Designing a nanobody against the FKBP domain of Yarrowia lipolytica FK506-binding protein 2

The target is the FKBP-type domain of FK506-binding protein 2 from the yeast Yarrowia lipolytica. Domains of this family catalyze the cis-trans isomerization of peptide bonds that precede proline.

Target sequence: GDTVSVHYTGKLEDGTVFDSSVERGQPIQFPLGTGRVIPGWDQGILGMCVGEKRKLTIPPHLAYGKQGAGRVIPPDSTLIFTTELVSID

The binder is a nanobody (VHH) of 118 residues. Numbering runs sequentially along each chain and follows no antibody scheme.

Starting design: EVQLVESGGGLVQAGGSLRLSCAASGFTVRLYRMGWYRQAPGKQRVVVASISFLGNTDYPDSVKGRFTISRDNAKNTVYLQMNSLKPEDTAVYYCAKVDIVYRPLAHWGQGTQVTVSS

Predicted starting complex, target first:
């Protein structure tokens, strides 16, 4: 339930970058493990130390599944995130 | 707190134009993917325009060439210019802050009604 601040860059398997907090210079903040983010993030960030960087390869069932996300994430997409835990509040 | 307030909707004859505005507060529009979505009665909400944090725009074929998303970073405001409107464009239009990792996917405004008469 701790609130964490995370920098990330997200991309599709083909290398297309769909989002990045690093580019905007502001990490995102959310309470970890509460369903405020896609399940692959809640699971993949658990146990990180402040300053740790982690690559998350998230299968569709832990992200947006067969529906995808608008015109940004195609159906059945595996998402690749590079993450850095900036702080725990 | 994130707030999005849409305005500019109304009744317009086919072939006409409208410009929608989305005033944002609680975040900096320039730093996020922003979108316009629409929902016709009995239909699902669908994207009609998107602008990435890098400024890249995307449109479905049904509106490409007629709709233009833009932003004014100084006013923290997003616009949708809609030209050559058709009755099929009739819907409630929603501004969205799109956060791919968050659940829910987007933070929505209250919507503004656009009605295109034939």
């Amino acid at each position: 339930g701790d609130t964490v601040s995370v920098h990330y860059t997200g991309k599709l398997e083909d290398g297309t970058v769909f989002d990045s907090s690093v580019e905007r210079g502001q990490p995102i903040q959310f309470p970890l493990g509460t369903g405020r983010v896609i399940p692959g993030w809640d699971q993949g960030i658990l146990g990180m130390c402040v300053g740790e960087k982690r690559k998350l390869t998230i299968p569709p069932h832990l992200a947006y599944g067969k529906q995808g996300a608008g015109r940004v994430i195609p159906p059945d997409s595996t998402l690749i995130f590079t993450t850095e835990l900036v702080s725990i509040d | 707190e994130v707030q999005l307030v849409e305005s500019g909707g109304g009744l317009v004859q086919a072939g006409g134009s409208l410009r929608l505005s989305c005033a944002a507060s609680g975040f900096t529009v320039r730093l996020y993917r922003m979108g316009w979505y629409r929902q016709a009665p009995g239909k699902q909400r669908v994207v009609v325009a998107s602008i990435s944090f890098l400024g890249n725009t995307d449109y479905p074929d049904s509106v490409k060439g007629r709709f233009t998303i833009s932003r004014d970073n100084a006013k923290n405001t997003v616009y949708l210019q809609m030209n050559s409107l058709k009755p099929e464009d009739t819907a409630v239009y929603y501004c969205a802050k799109v956060d791919i990792v968050y659940r829910p996917l987007a933070h929505w405004g209250q919507g503004t009604q656009v009605t295109v008469s034939s």

The site on the target has a hydrophobic center that includes F18, I28, V37, I38, W41, Y64 and F81. Next to it lie a charged stretch carrying D19, E23 and R24, and a loop running from A69 through R71 to I73. In the starting design, the binder's CDR3 covers the center with I100, V101, Y102, R103 and L105. Its L31 and Y32 in CDR1 and F53 in CDR2 meet the charged stretch, while its V47, D58, Y59 and P60 gather around target R71.

Every structure here, and every gain, loss or tie in binding, is a computed estimate rather than a measurement. Each candidate is made from the running best, initially the starting design, and is compared with it.

1. The mutation L31→N, set against the running best, is predicted to bind worse. The original leucine, in CDR1, rests against target R24, and so does the asparagine. Leucine may suit the aliphatic stem of an arginine better than a polar amide does, but the contacts alone do not explain the loss. L31 stays.

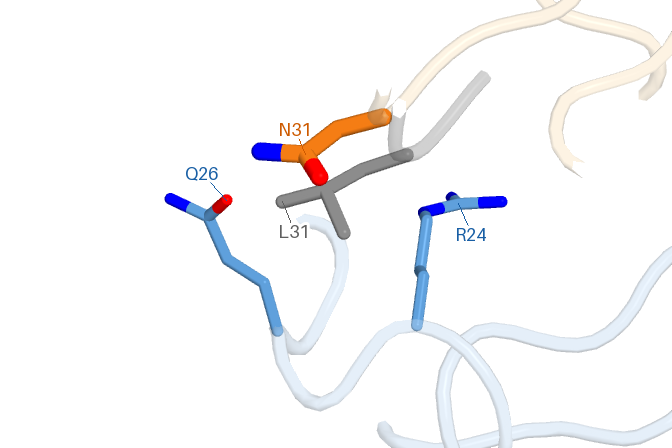
L31→N beside target R24 and Q26, with the old side chain in gray, the new one in orange and the target's residues in blue. These views use one predicted model apiece and draw its polar contacts as dashes; the text goes by what most predictions agree on, which may be fewer bonds.

2. The sequence containing D58→Y and Y59→Q is predicted to bind the target far more loosely. In the running best, both CDR2 residues engage target R71, D58 through a salt bridge and Y59 through a backbone hydrogen bond. Neither replacement can be placed reliably, so their contacts are unknown. Losing the negative charge is a plausible cause, although this pair cannot tell us which mutation is responsible. Neither is kept.

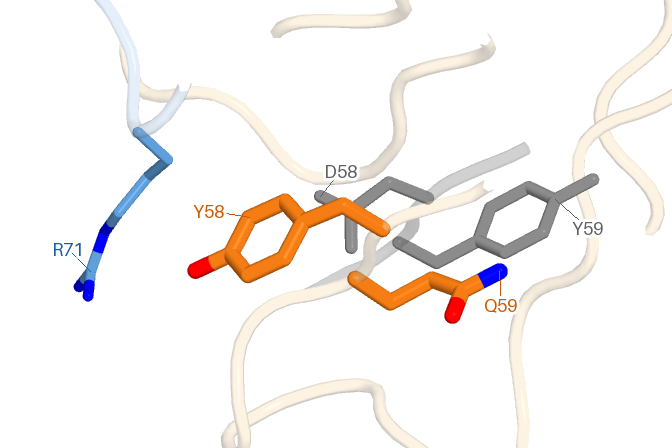
D58→Y and Y59→Q, shown with target R71.

3. In this model, Y59→Q alone appears to leave the binder no better or worse at binding the target. Glutamine makes the same backbone hydrogen bond to target R71 as tyrosine. A main-chain contact can survive a change of side chain, which probably explains the tolerance and points to position 58 as the trouble in candidate 2. The running best keeps Y59.

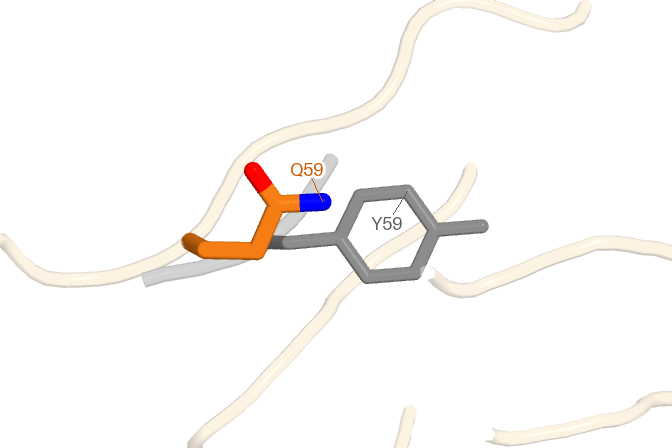
Y59→Q, with no target residue near enough to be drawn.

4. Think of F53→K as a large downgrade to predicted binding. The CDR2 phenylalanine lies against target D19 and E23, and the lysine has no dependable modeled position. A positive charge beside these acidic residues looks attractive on paper. However, an exposed ion pair competes with water, and a flexible lysine may be a poor substitute for the broad, rigid face of a ring. F53 stays.

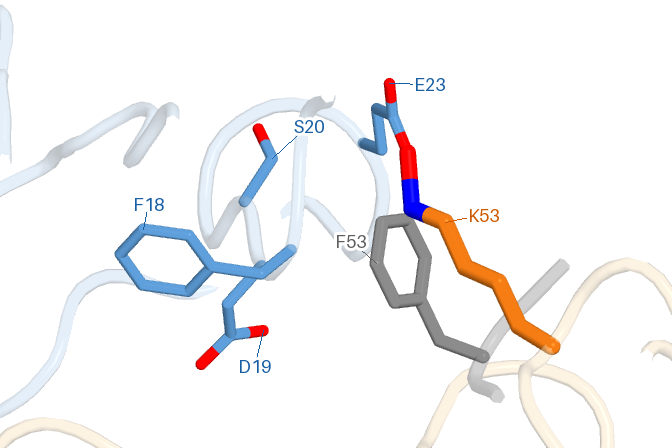
F53→K, shown with target F18, D19, S20 and E23.

5. The D58→Y variant's computed grip on the target is far looser than before. Tyrosine cannot reproduce the aspartate's salt bridge to target R71, and where its ring would sit is uncertain. Together with candidate 3, this separates the pair from candidate 2: the mutation at position 58 is enough to cause a large loss. The missing charge is the likely reason, though added bulk could contribute. D58 stays.

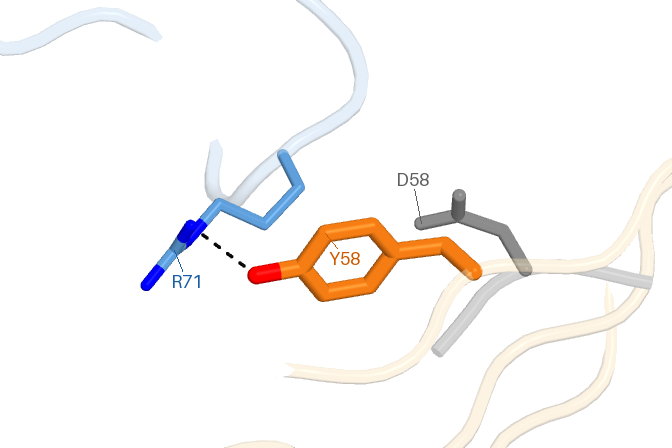
D58→Y, shown with target R71.

6. Modeling suggests that, upon V101→W, the binder loses affinity for the target. This CDR3 valine nestles against target W41 and F81, and its backbone hydrogen-bonds to the backbone of target I38. The tryptophan cannot be located with confidence. An aromatic pocket might seem to invite another ring, but the indole is probably too large to fit while the loop holds its position. V101 is retained.

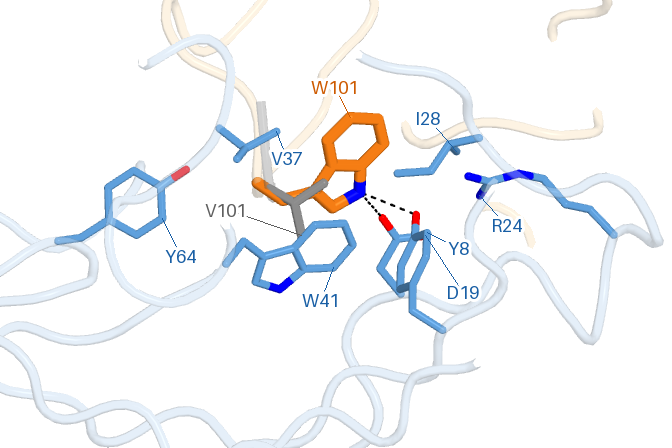
V101→W among target Y8, D19, R24, I28, V37, W41 and Y64.

7. For L105→Y versus the running best, the prediction is better binding. Like the leucine, this CDR3 tyrosine leans on target Y64 and A69, and it adds a hydrogen bond to the backbone of target G70. Elsewhere, binder F53 gains contact with target V17, while binder D99 comes close to target D19, a potentially repulsive pairing. The benefit could come from the ring's shape, the hydrogen bond or small shifts across the interface. This candidate becomes the running best, and Y105 is carried forward.

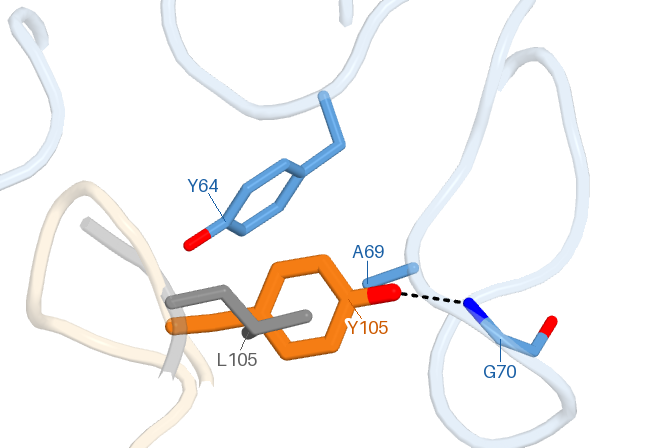
L105→Y, shown with target Y64, A69 and G70.

8. The sequence containing I100→V is expected to bind with about the same tightness. In the running best, this CDR3 isoleucine touches target F18, Y64, V72 and I73. Valine, one carbon smaller, gives up the packing against Y64 but keeps the rest, along with the backbone hydrogen bond to Y64. Either of these beta-branched hydrophobic residues seems adequate here. With no gain, I100 remains.

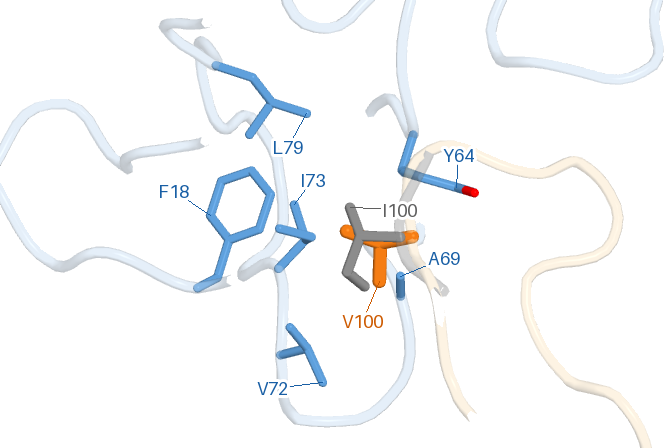
I100→V among target F18, Y64, A69, V72, I73 and L79.

9. In this model, V101→P with Y105→P appears to leave the binder worse at binding. Proline 101 keeps contact with target I28 and W41 and the backbone bond to I38. It adds packing against I38 and a backbone bond to Y64, but loses Y8, V37 and F81. Proline 105 still touches target Y64 and A69, without the bond to G70.

The effects spread: binder I100 gains a backbone bond to target Y8, binder R33 loses its bond to the backbone of target F18, and binder F53 parts from target V17 and S20. Prolines restrict the backbone and may reshape CDR3, but the loss cannot be assigned to either one. Both are discarded.

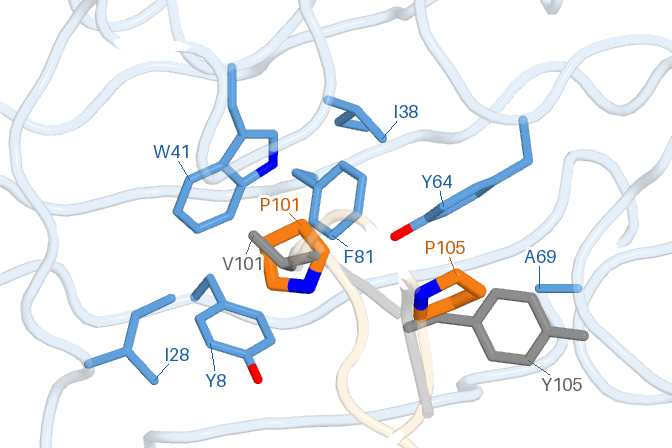
V101→P and Y105→P, shown with target Y8, I28, I38, W41, Y64, A69 and F81.

10. Think of F53→L with D58→S as a severe downgrade to modeled binding. The phenylalanine spreads across target V17, D19, S20 and E23, whereas leucine only grazes S20, E23 and R24. Serine 58 still reaches target R71, but with a hydrogen bond in place of the salt bridge. Each CDR2 position seems to receive a weaker version of its former interaction, and their shares of the loss are unknown. Neither mutation is kept.

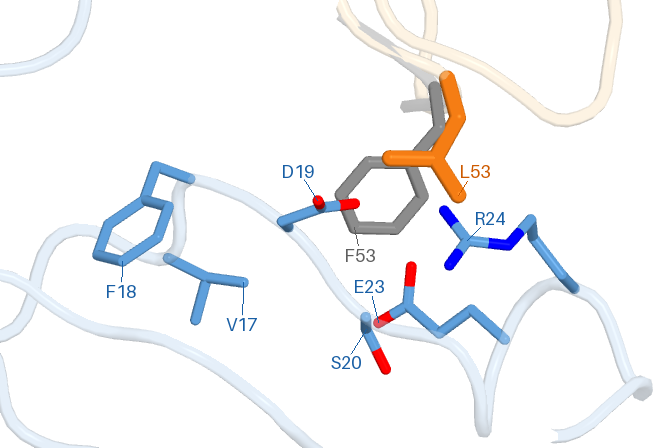
F53→L, shown with target V17, F18, D19, S20, E23 and R24.

11. The variant with L54→R and Y102→F has a tighter predicted grip than before. In CDR2, leucine 54 makes no lasting contact with the target, while arginine lies against target V17 and forms a salt bridge with E23. In CDR3, removing the hydroxyl at position 102 costs a hydrogen bond to the backbone of target Q29. The phenylalanine touches target I28 as well as V37 and keeps the backbone bond to Y64.

Binder F53 also gains contact with target F18, as binder R33 loses its bond to that residue's backbone. The new salt bridge is an appealing explanation, but either mutation could contribute. This candidate becomes the running best, carrying R54 and F102 forward alongside Y105.

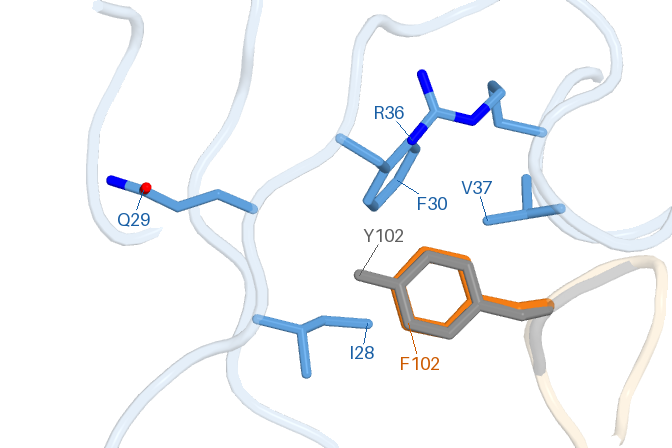
Y102→F, shown with target I28, Q29, F30, R36 and V37.

12. Modeling suggests that, upon I100→Y and Y105→L, the binder loses affinity. Tyrosine 100 keeps contact with target F18 and I73 and reaches D19, but loses V72 and the backbone bond to Y64. Leucine 105 retains target Y64 and A69 without bonding to G70. Binder V101 picks up a backbone bond to target Y64, binder F53 loses target V17 and F18, and binder D99 is no longer close to target D19. Since Y105→L undoes an earlier gain, we cannot conclude that the bulkier residue at 100 is itself harmful. Both are dropped.

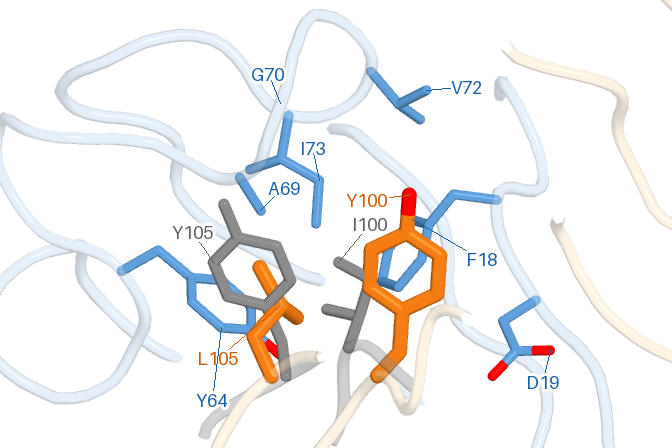
I100→Y and Y105→L, shown with target F18, D19, Y64, A69, G70, V72 and I73.

13. Compared with the running best, N56→S with V98→I is predicted to bind about equally well. Position 56 is in CDR2 and position 98 in CDR3, yet neither touches the target consistently, before or after mutation. Belonging to a binding loop does not by itself put a residue in the interface. The running best is unchanged.

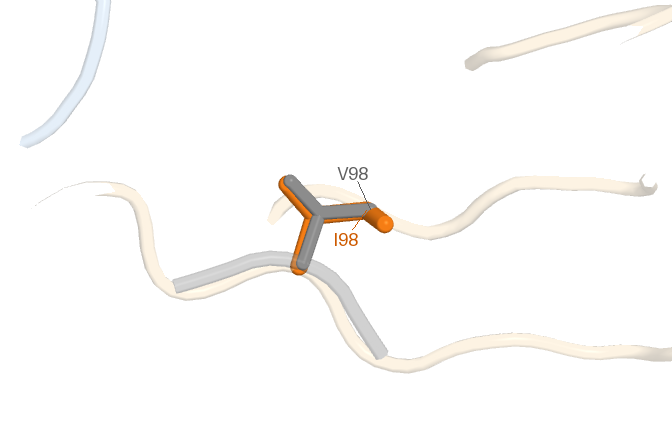
V98→I, with no target residue close enough to appear.

14. The sequence containing Y32→F and F53→K is computed to bind far more loosely. In CDR1, either ring at position 32 rests on target R24. Lysine 53 now has a defined position, lying along target E23, forming a salt bridge with it and hydrogen-bonding to its backbone. It gives up the phenylalanine's contacts with target V17, F18, D19 and S20, and binder R54 also loses V17. Given candidate 4, the lysine is the likely cause: a new salt bridge apparently does not repay the loss of broad packing. Neither mutation is kept.

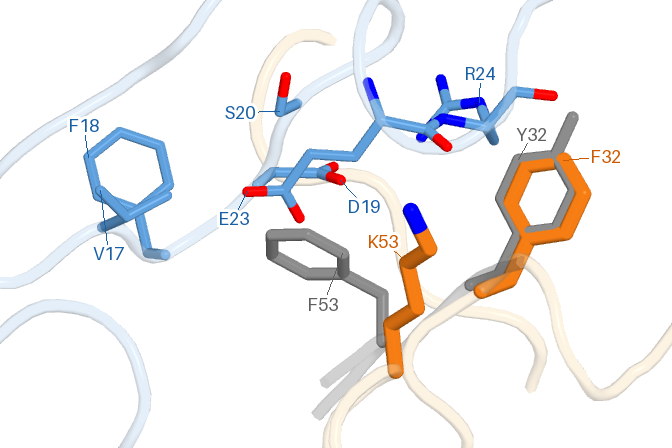
F53→K and Y32→F, shown with target V17, F18, D19, S20, E23 and R24.

15. In this model, Y105→L with A106→V appears to leave the binder much worse at binding. Leucine again keeps target Y64 and A69 and lacks the bond to G70. Its CDR3 neighbor at 106 has no persistent target contact as either alanine or valine. Binder V47 loses contact with target G70, binder F102 loses its backbone bond to target Y64, and binder D99 draws away from target D19. The drop seems larger than undoing candidate 7 would explain, so valine may disturb the loop, though it is not tested alone. Both are discarded.

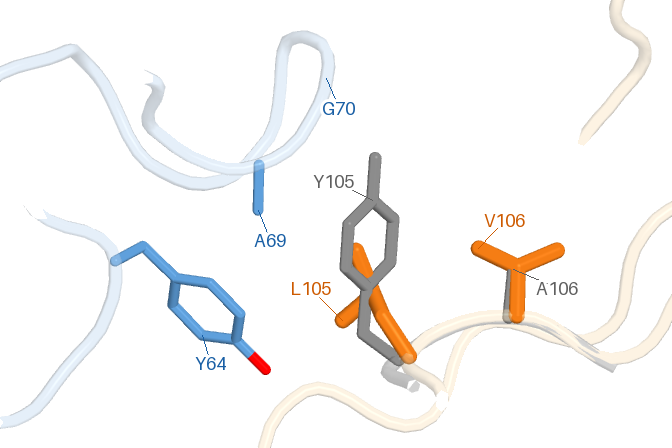
Y105→L and A106→V, shown with target Y64, A69 and G70.

16. Think of Y105→F as a neutral mutation for predicted binding. Phenylalanine preserves the packing against target Y64 and A69 but has no hydroxyl to offer the backbone of G70. This sharpens our reading of candidate 7. Leucine and phenylalanine both lack that bond, yet only phenylalanine matches tyrosine, so the aromatic ring probably supplies most of the benefit. The running best keeps Y105.

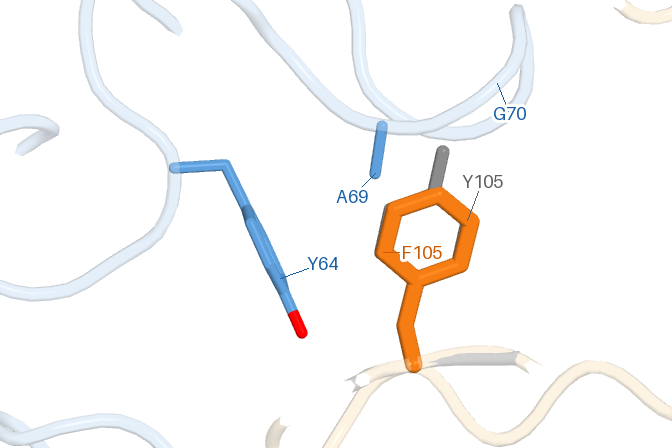
Y105→F, shown with target Y64, A69 and G70.

17. The variant with R54→L and N56→S has a looser modeled grip than before. Returning to leucine removes the contact with target V17 and the salt bridge to E23, and position 56 still makes no regular contact. Binder D99 gains a hydrogen bond to target Y8, which apparently does not compensate. Because N56→S is part of a neutral pair in candidate 13, the loss most likely comes from removing the arginine, supporting a role for R54 in candidate 11. Neither mutation is kept.

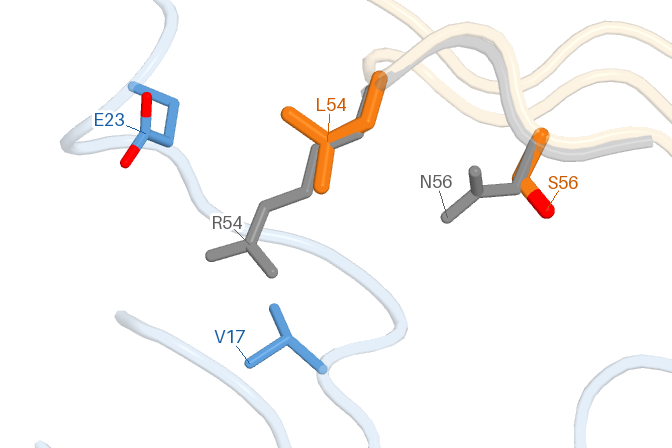
R54→L and N56→S, shown with target V17 and E23.

The best design overall is candidate 11, which differs from the start by L54→R, Y102→F and L105→Y. It is predicted to bind far better than the starting design, and its interface is modeled with confidence.

Final design: EVQLVESGGGLVQAGGSLRLSCAASGFTVRLYRMGWYRQAPGKQRVVVASISFRGNTDYPDSVKGRFTISRDNAKNTVYLQMNSLKPEDTAVYYCAKVDIVFRPYAHWGQGTQVTVSS

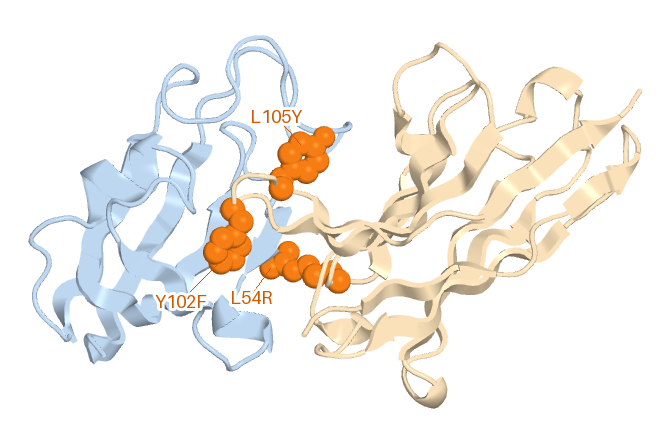
The whole final complex, with the target in pale blue, the binder in pale orange and the side chains that differ from the start as orange spheres.

At the hydrophobic center of this target, the predictions favor a CDR3 with compact branched residues followed by aromatic ones. Binder position 100 accepts isoleucine or valine against target F18, V72 and I73, and position 101 prefers valine to tryptophan against W41 and F81. Phenylalanine at 102 fits beside target I28 and V37, although its own contribution is not isolated. Position 105 favors a ring, tyrosine or phenylalanine, against target Y64 and A69.

Around that center, the predictions favor a CDR2 with phenylalanine at 53 spread over the target's V17 to E23 stretch, aspartate at 58 paired with target R71, and probably arginine at 54 paired with target E23. Binder positions 56, 59 and 98 tolerate the substitutions tried, while 31 does better as leucine than as asparagine. The changes to avoid are trading the ring at 53 for a charge, removing the acid at 58, crowding position 101 and placing prolines at both 101 and 105. Positive charge appears to help where it adds a contact, as at 54, and to hurt where it replaces broad packing, as at 53.